# Editing a minibinder against a cohesin domain-containing protein

The target is a cohesin domain-containing protein from the Bacteroidota/Chlorobiota group.

Target sequence: MSQRKTYRYKNLSVAVQDNEDVTFTVDFISDVNTSYTLVDIPGNNDPEIDDEGSALLGKGSDLRSEKTIVVCDVDNLADQEDRITINFLVNGEVIVPFDKPKSEEPRPIIVLKIKFPEP

Starting binder: QEEEEEEEEELSAEELVKIIKEIVYKSDHPNELFVKGYTPSQVSDEESLKKLIKLLEEFKKEIAKISPKKAKFVAFAIRIARSDLKRLQ

Predicted complex (target, then binder):
């Protein structure tokens, strides 16, 4: 059995204001049966997203001092799909347009390491 | 928008758990284990996955006494390992 492939995006920066709410979104373009995303943010309130959806991460000022690490486990994509296409968004802007053949890795693990600097 | 693809070496269940414990105890960002490439997918055979799950369940109980946050991230690793095991069975 081969290992599941992990795709890593380590150098993501999204400028946000101190008082700005920061919302992270997993938007599946491909049809997914099972996916789970856990977001490692400063503090103890680590958001979870089942399949697709949005989660409030906090204010820019709360997130700025540390990194945010998102791990998306694409466990089961619908059988009819031949590509895995997912938009990862912050405040409505696509920060990673993930688009890979299912044949390369049908169950990818996707890692985003994000910083939120001042504008 | 920058992608990195890396293949990690296969590890024994015991080697992987030792590394996961070190990262989880030391770091305020337990998802660093995925950034560093120490994921359940580094063990690939059925017996190693069963052992990994057993060892991680024990670790989860231990770390939960200290940090509910860290226990949540160990549970995430267990979730991945259990799903991988089901695919082999």
């Amino acid at each position: 059995m081969s290992q599941r492939k992990t795709y890593r995006y380590k150098n993501l920066s999204v400028a946000v204001q101190d008082n700005e709410d920061v919302t992270f979104t997993v938007d599946f373009i491909s049809d997914v049966n099972t996916s789970y995303t856990l977001v490692d943010i400063p503090g103890n309130n680590d958001p979870e997203i089942d399949d697709e959806g949005s989660a409030l991460l906090g204010k820019g000022s709360d997130l700025r001092s540390e990194k945010t690490i998102v791990v998306c486990d694409v466990d089961n994509l619908a059988d009819q799909e031949d590509r895995i296409t997912i938009n990862f968004l912050v405040n409505g802007e696509v920060i990673v347009p993930f688009d890979k053949p299912k044949s390369e890795e049908p169950r990818p693990i996707i890692v985003l390491k994000i910083k939120f600097p001042e504008p | 928008q920058e992608e990195e693809e890396e293949e990690e070496e296969e590890l024994s269940a015991e080697e992987l758990v030792k590394i996961i414990k070190e990262i989880v105890y030391k770091s305020d960002h337990p998802n660093e284990l995925f950034v560093k490439g120490y994921t359940p997918s580094q063990v690939s055979d059925e017996e190693s996955l069963k052992k990994l799950i057993k060892l991680l369940e024990e670790f989860k109980k231990e770390i939960a006494k200290i940090s509910p946050k860290k226990a949540k991230f160990v549970a995430f690793a267990i979730r991945i390992a259990r799903s991988d095991l089901k695919r082999l069975q």

Every structure and binding effect described here is computed rather than measured.

## 1. E3V

If E3V were the only difference from the starting design, would predicted binding remain the same?

Prediction: Yes, about the same, so the start remains the current lead. As glutamate or valine, this binder loop residue only grazes target Tyr7, Arg8 and Tyr9.

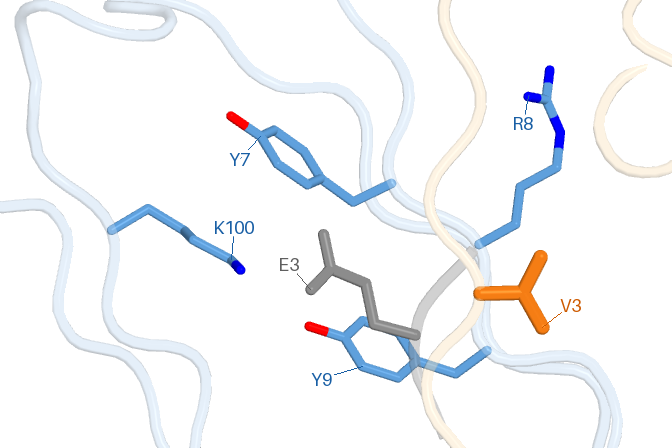
E3V near target Tyr7, Arg8 and Tyr9, with the old side chain gray, the new one orange and target residues blue. In every panel, a dashed line is a polar contact in that particular model; the description keeps to bonds found in a majority of the models.

## 2. E4D

How would E4D change the modelled interaction with the target?

Prediction: It likely wouldn't, and the lead stays. Glu4, on the binder's strand, makes little contact. Asp4 adds a backbone hydrogen bond with target Arg8 and a salt bridge to Lys10, so the contacts leave the level result unexplained.

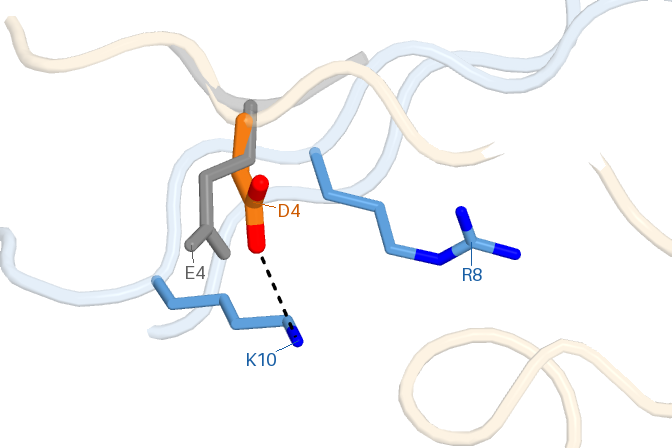
E4D beside target Arg8 and Lys10.

## 3. E32G, K69M and F73V

Are E32G, K69M and F73V together expected to make the binder stickier?

Prediction: No, likely far less sticky. In binder helix 2, Gly32 loses glutamate's salt bridges to target Lys67 and Lys113. In helix 4, Met69 loses lysine's bridges to target Asp40 and Asp46, while Val73 gives up phenylalanine's packing against those residues and Leu38. Lost charge pairing probably matters, though no edit is isolated.

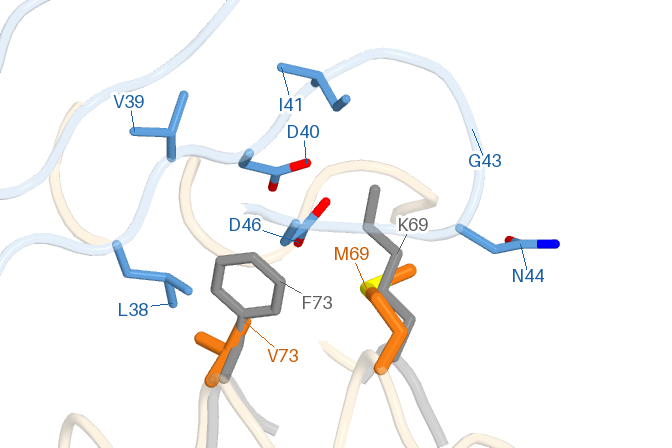
K69M and F73V with target Leu38, Asp40 and Asp46.

## 4. D28E

Assume D28E is introduced. Is binding predicted to drop?

Prediction: No, it stays about level, and the edit is not kept. Either acid in this binder loop barely reaches target Asp40, so the extra length seems unimportant.

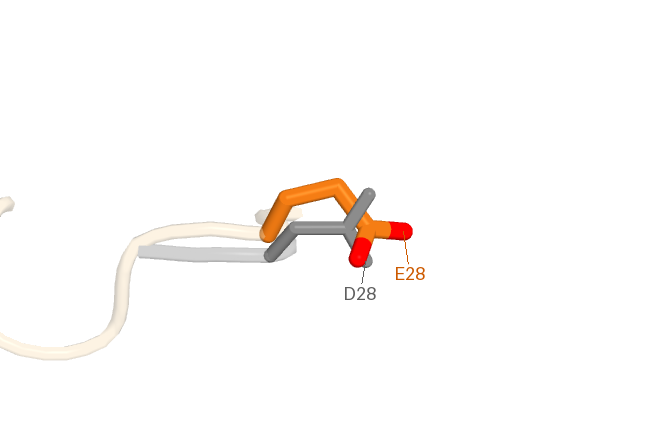
D28E, with no target residue near enough to draw.

## 5. S41K

Is the S41K variant modelled as a stronger binder than the current lead, or a weaker one?

Prediction: A much weaker one. Binder loop residue Ser41 rests against target Arg4. Lysine adds hydrogen bonds to the target's Arg4 backbone and Thr6, but brings positive charge close to Arg8. Repulsion may outweigh the new bonds.

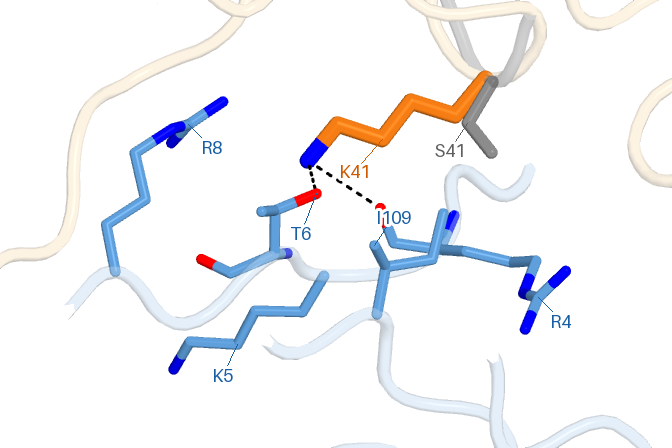
S41K among target Arg4, Thr6 and Arg8.

## 6. F73Y

If F73Y were the only difference from the current lead, would computed binding remain the same?

Prediction: No, it would decrease. Binder Tyr73 keeps the ring's packing against target Leu38, Asp40 and Asp46 and adds a hydrogen bond to Asp46. These contacts don't explain the decline, though burying a hydroxyl can cost more than its bond repays.

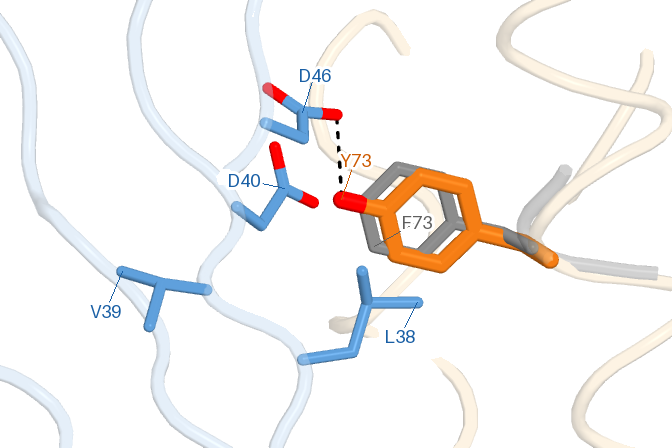
F73Y with target Leu38, Asp40 and Asp46.

## 7. E6G

How would E6G change the predicted interaction?

Prediction: It likely wouldn't, so the lead is unchanged. Glu6, on the binder's strand, has no lasting contact to lose, and glycine only brushes target Arg8.

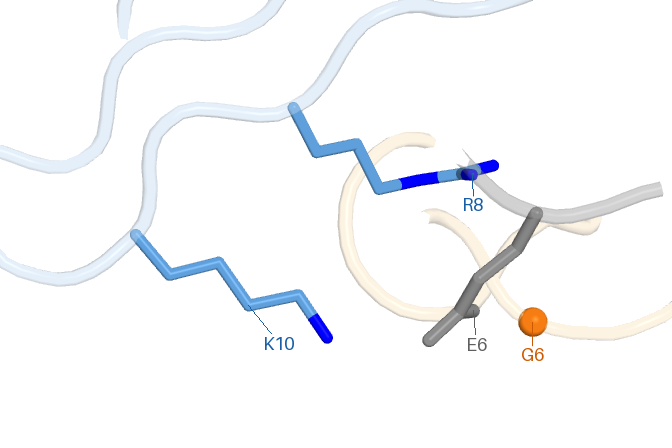
E6G near target Arg8 and Lys10.

## 8. E4L, H29R and V35K

Are E4L, H29R and V35K predicted to make the binder stickier?

Prediction: No, likely much less sticky. Binder position 4 remains peripheral. Loop residue Arg29 replaces histidine's hydrogen bond to target Glu66 with salt bridges to Asp40 and Glu66. In helix 2, Lys35 trades valine's packing against target Ile69 for a place beside Lys113, and binder Glu32 loses both salt bridges. Positive charge in this basic patch is a plausible cause, but is not tested alone.

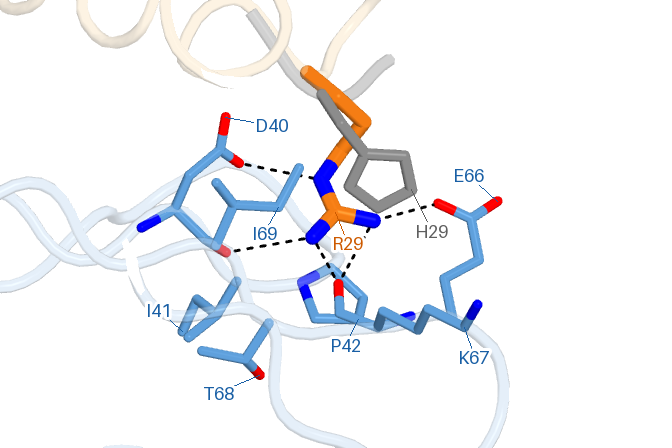
H29R with target Asp40, Pro42, Glu66 and Lys67.

## 9. E8G

Assume E8G is introduced. Is binding predicted to drop?

Prediction: No, it rises, and this variant becomes the current lead. The binder loop exchanges Glu8's salt bridge to target Arg8 for a backbone hydrogen bond to Gln3. Binder Glu3 also gains a bridge to target Lys10, and binder His29 a hydrogen bond to target Asp40, although binder Phe73 loses some packing. Glycine's flexibility may let the chain settle more favorably.

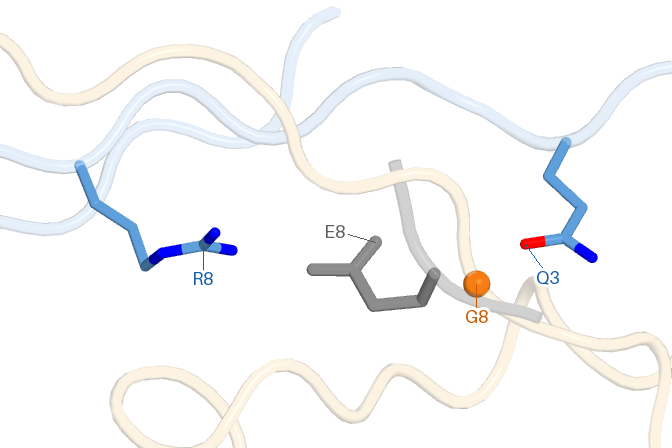
E8G with target Gln3 and Arg8.

## 10. E10L, Q42S and D84I

With E10L, Q42S and D84I, is the binder expected to be stronger than the current lead, or weaker?

Prediction: Far weaker. In the binder's loops, Leu10 loses a glancing contact with target Gln3, and Ser42 loses packing against it. In helix 4, Ile84 touches target Arg4 but cannot form aspartate's salt bridges to Arg4 and Arg107. That missing charge is a likely contributor.

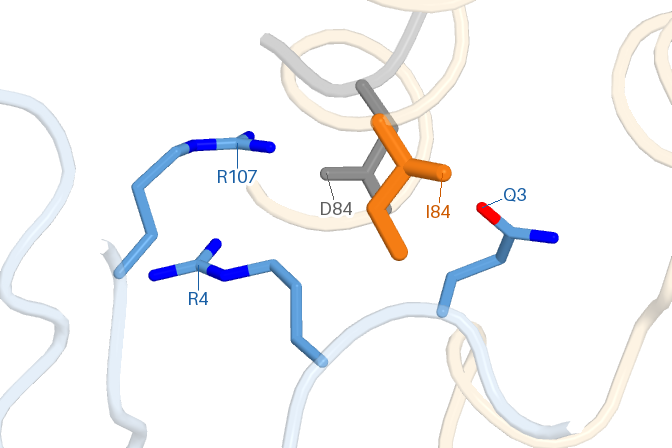
D84I with target Gln3, Arg4 and Arg107.

## 11. H29K, N31Q and R87A

If H29K, N31Q and R87A were the only differences from the current lead, would predicted binding remain the same?

Prediction: Yes, roughly, and none is kept. Binder Lys29 turns histidine's hydrogen bonds to target Asp40 and Glu66 into salt bridges. In helix 2, Gln31 preserves asparagine's bonds to the target backbone at Leu38 and Ile69. In helix 4, Ala87 sheds both packing and a like-charge approach to target Arg107. Binder Glu32 loses its bridge to target Lys67, so gains and losses may cancel.

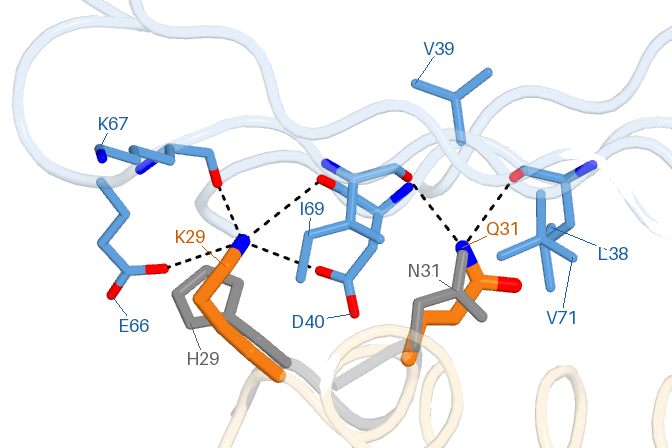
N31Q and H29K with target Leu38, Asp40, Glu66 and Ile69.

## 12. E5Q, Q42G and K69L

How would E5Q, Q42G and K69L change the modelled interaction?

Prediction: They would weaken it greatly. On the binder's strand, Gln5 makes closer contact than glutamate, engaging target Lys5 and Tyr7, while binder Gly42 loses packing against target Gln3. Binder Leu69 still packs, but forfeits the bridges to target Asp40 and Asp46 and the bonds to the Ile41 and Gly43 backbone. As with K69M, the lost amino group is a suspect, though other edits accompany it.

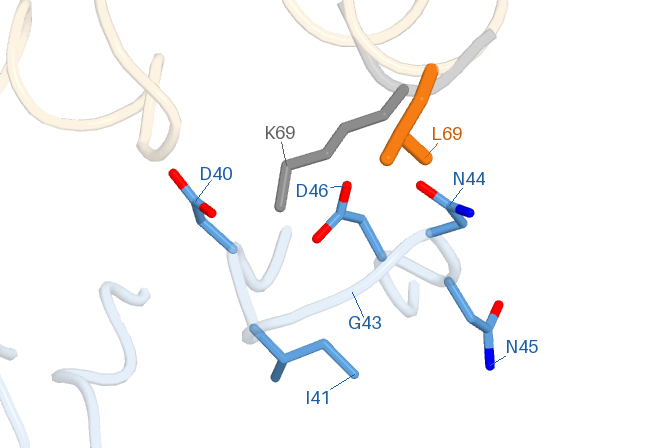
K69L with target Asp40, Ile41, Gly43 and Asp46.

## 13. E6P, Q42E and D84W

Are E6P, Q42E and D84W expected to make the binder stickier?

Prediction: No, likely far less sticky. Binder position 6 gains little contact, and Glu42 loses packing against target Gln3. Binder Trp84 lies against target Met1, Arg4 and Arg107 without the former salt bridges. Bulk seems a poor substitute for charge, although both variants that edit position 84 also edit position 42.

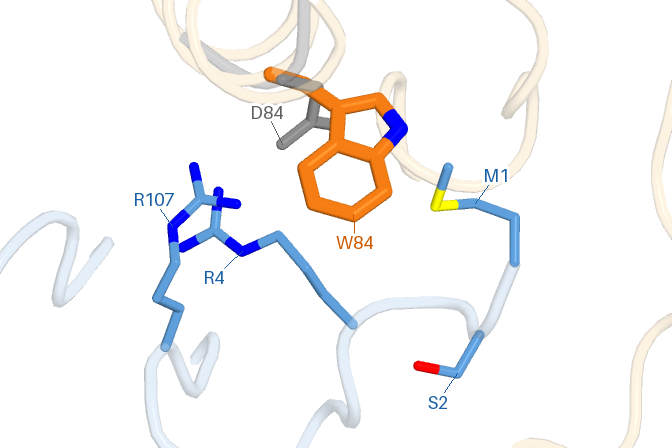
D84W with target Met1, Arg4 and Arg107.

## 14. E4M, G8S and V35L

Assume E4M, G8S and V35L are introduced. Is binding predicted to drop?

Prediction: No, it stays about level, and the lead stands. Binder Met4 gains backbone pairing with target Arg8, while binder Ser8 loses glycine's bond to target Gln3. Binder Leu35 extends valine's packing from target Lys10 and Ile69 to Val111 and Lys113, but Lys113 loses its bridge to binder Glu32. These shifts may offset one another.

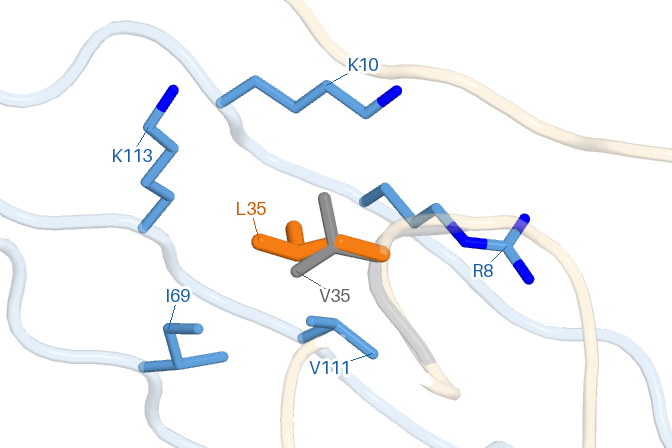
V35L with target Lys10, Ile69, Val111 and Lys113.

## 15. E3V, E6G and P68S

With E3V, E6G and P68S, is the binder modelled as stronger than the current lead, or weaker?

Prediction: Stronger, and all three edits are carried forward. Binder Val3 packs against target Tyr7 and Tyr9, giving up glutamate's bonds to Arg8 and Lys10. Binder Glu4 now pairs with target Arg8 through both backbone and charge, and binder Gly6 pairs with the backbone of target Thr6. In helix 4, Ser68 only skims target Asn44, where proline had no stable contact. The strand appears to seat differently. E3V and E6G were each neutral in the starting design, so the gain may depend on their combination, on Gly8 or on P68S.

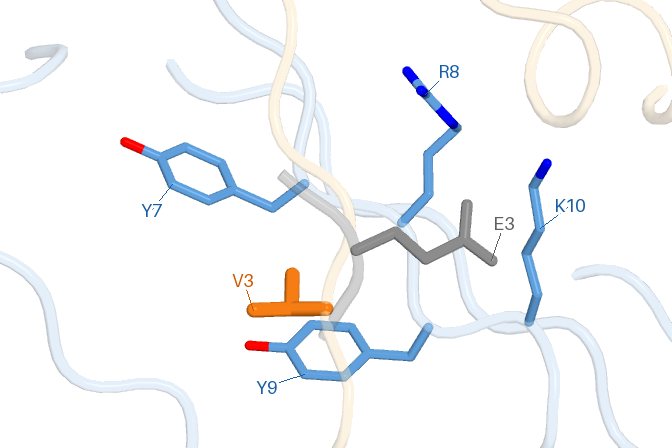
E3V with target Tyr7, Arg8, Tyr9 and Lys10.

## 16. E4R, E32M and S41T

If E4R, E32M and S41T were the only differences from the current lead, would computed binding remain the same?

Prediction: No, it would decrease sharply. Binder Arg4 loses glutamate's backbone pairing and its salt bridges to target Arg8 and Lys10. Binder Met32 keeps its packing but loses the bridges to target Lys67 and Lys113. Binder Thr41 rests against target Arg4 as serine did. Removing acids from two basic patches is the likeliest explanation.

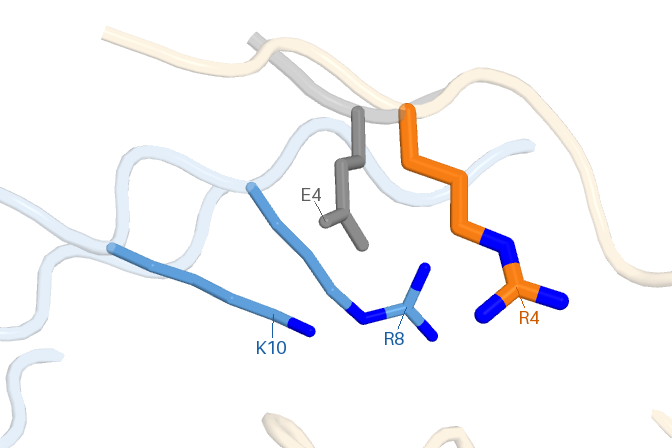
E4R beside target Arg8 and Lys10.

## 17. E4Q, E10Q and V35F

How would E4Q, E10Q and V35F change the predicted interaction?

Prediction: They would weaken it. Binder Gln4 retains backbone pairing but loses the bridges to target Arg8 and Lys10, and binder position 10 stays peripheral. Binder Phe35 leaves target Ile69 and lies against Arg8, Lys10, Val111 and Lys113. The missing charge, the larger ring or both could be responsible.

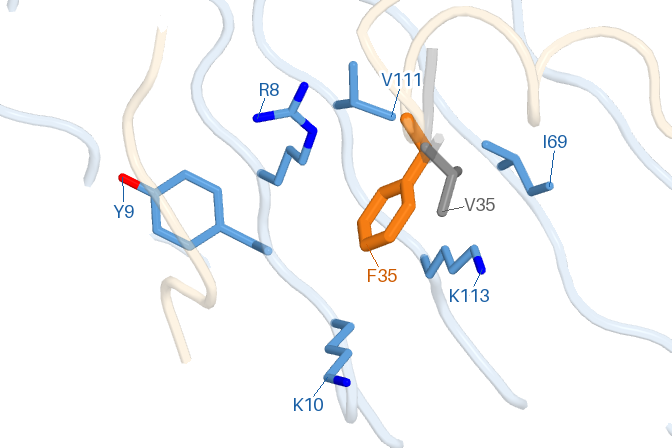
V35F with target Arg8, Lys10, Ile69, Val111 and Lys113.

## What the target wants from a binder

The best design is variant 15, which carries E3V, E6G, E8G and P68S. It is predicted to bind far better than the start, with a confidently modelled interface.

Final binder: QEVEEGEGEELSAEELVKIIKEIVYKSDHPNELFVKGYTPSQVSDEESLKKLIKLLEEFKKEIAKISSKKAKFVAFAIRIARSDLKRLQ

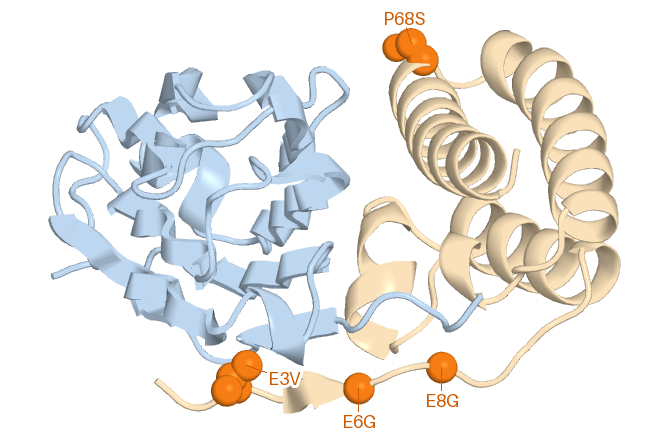
The final complex, with the target pale blue, the binder pale orange and side chains that differ from the start as orange spheres.

The predictions favor matched charges. Binder Glu4 meets target Arg8 and Lys10, binder Glu32 meets target Lys67 and Lys113, binder Asp84 meets target Arg107, and binder Lys69 meets target Asp40 and Asp46. Every variant that replaces one of these residues while it forms those bridges fares worse, though always alongside other edits.

They also favor an N-terminal segment that pairs with the target's backbone, with glycines at binder positions 6 and 8 and valine at 3 against the target's tyrosines. Binder Phe34 and Phe76 supply aromatic packing around target Val71, although neither is tested. In combined edits, binder position 29 accepts histidine or lysine, 31 either amide, and 35 valine or leucine.

The predictions argue against lysine at binder position 41 and tyrosine at 73 and, less certainly, against lysine or phenylalanine at 35. Extra contacts alone do not ensure better predicted binding, especially when they bring like charges together.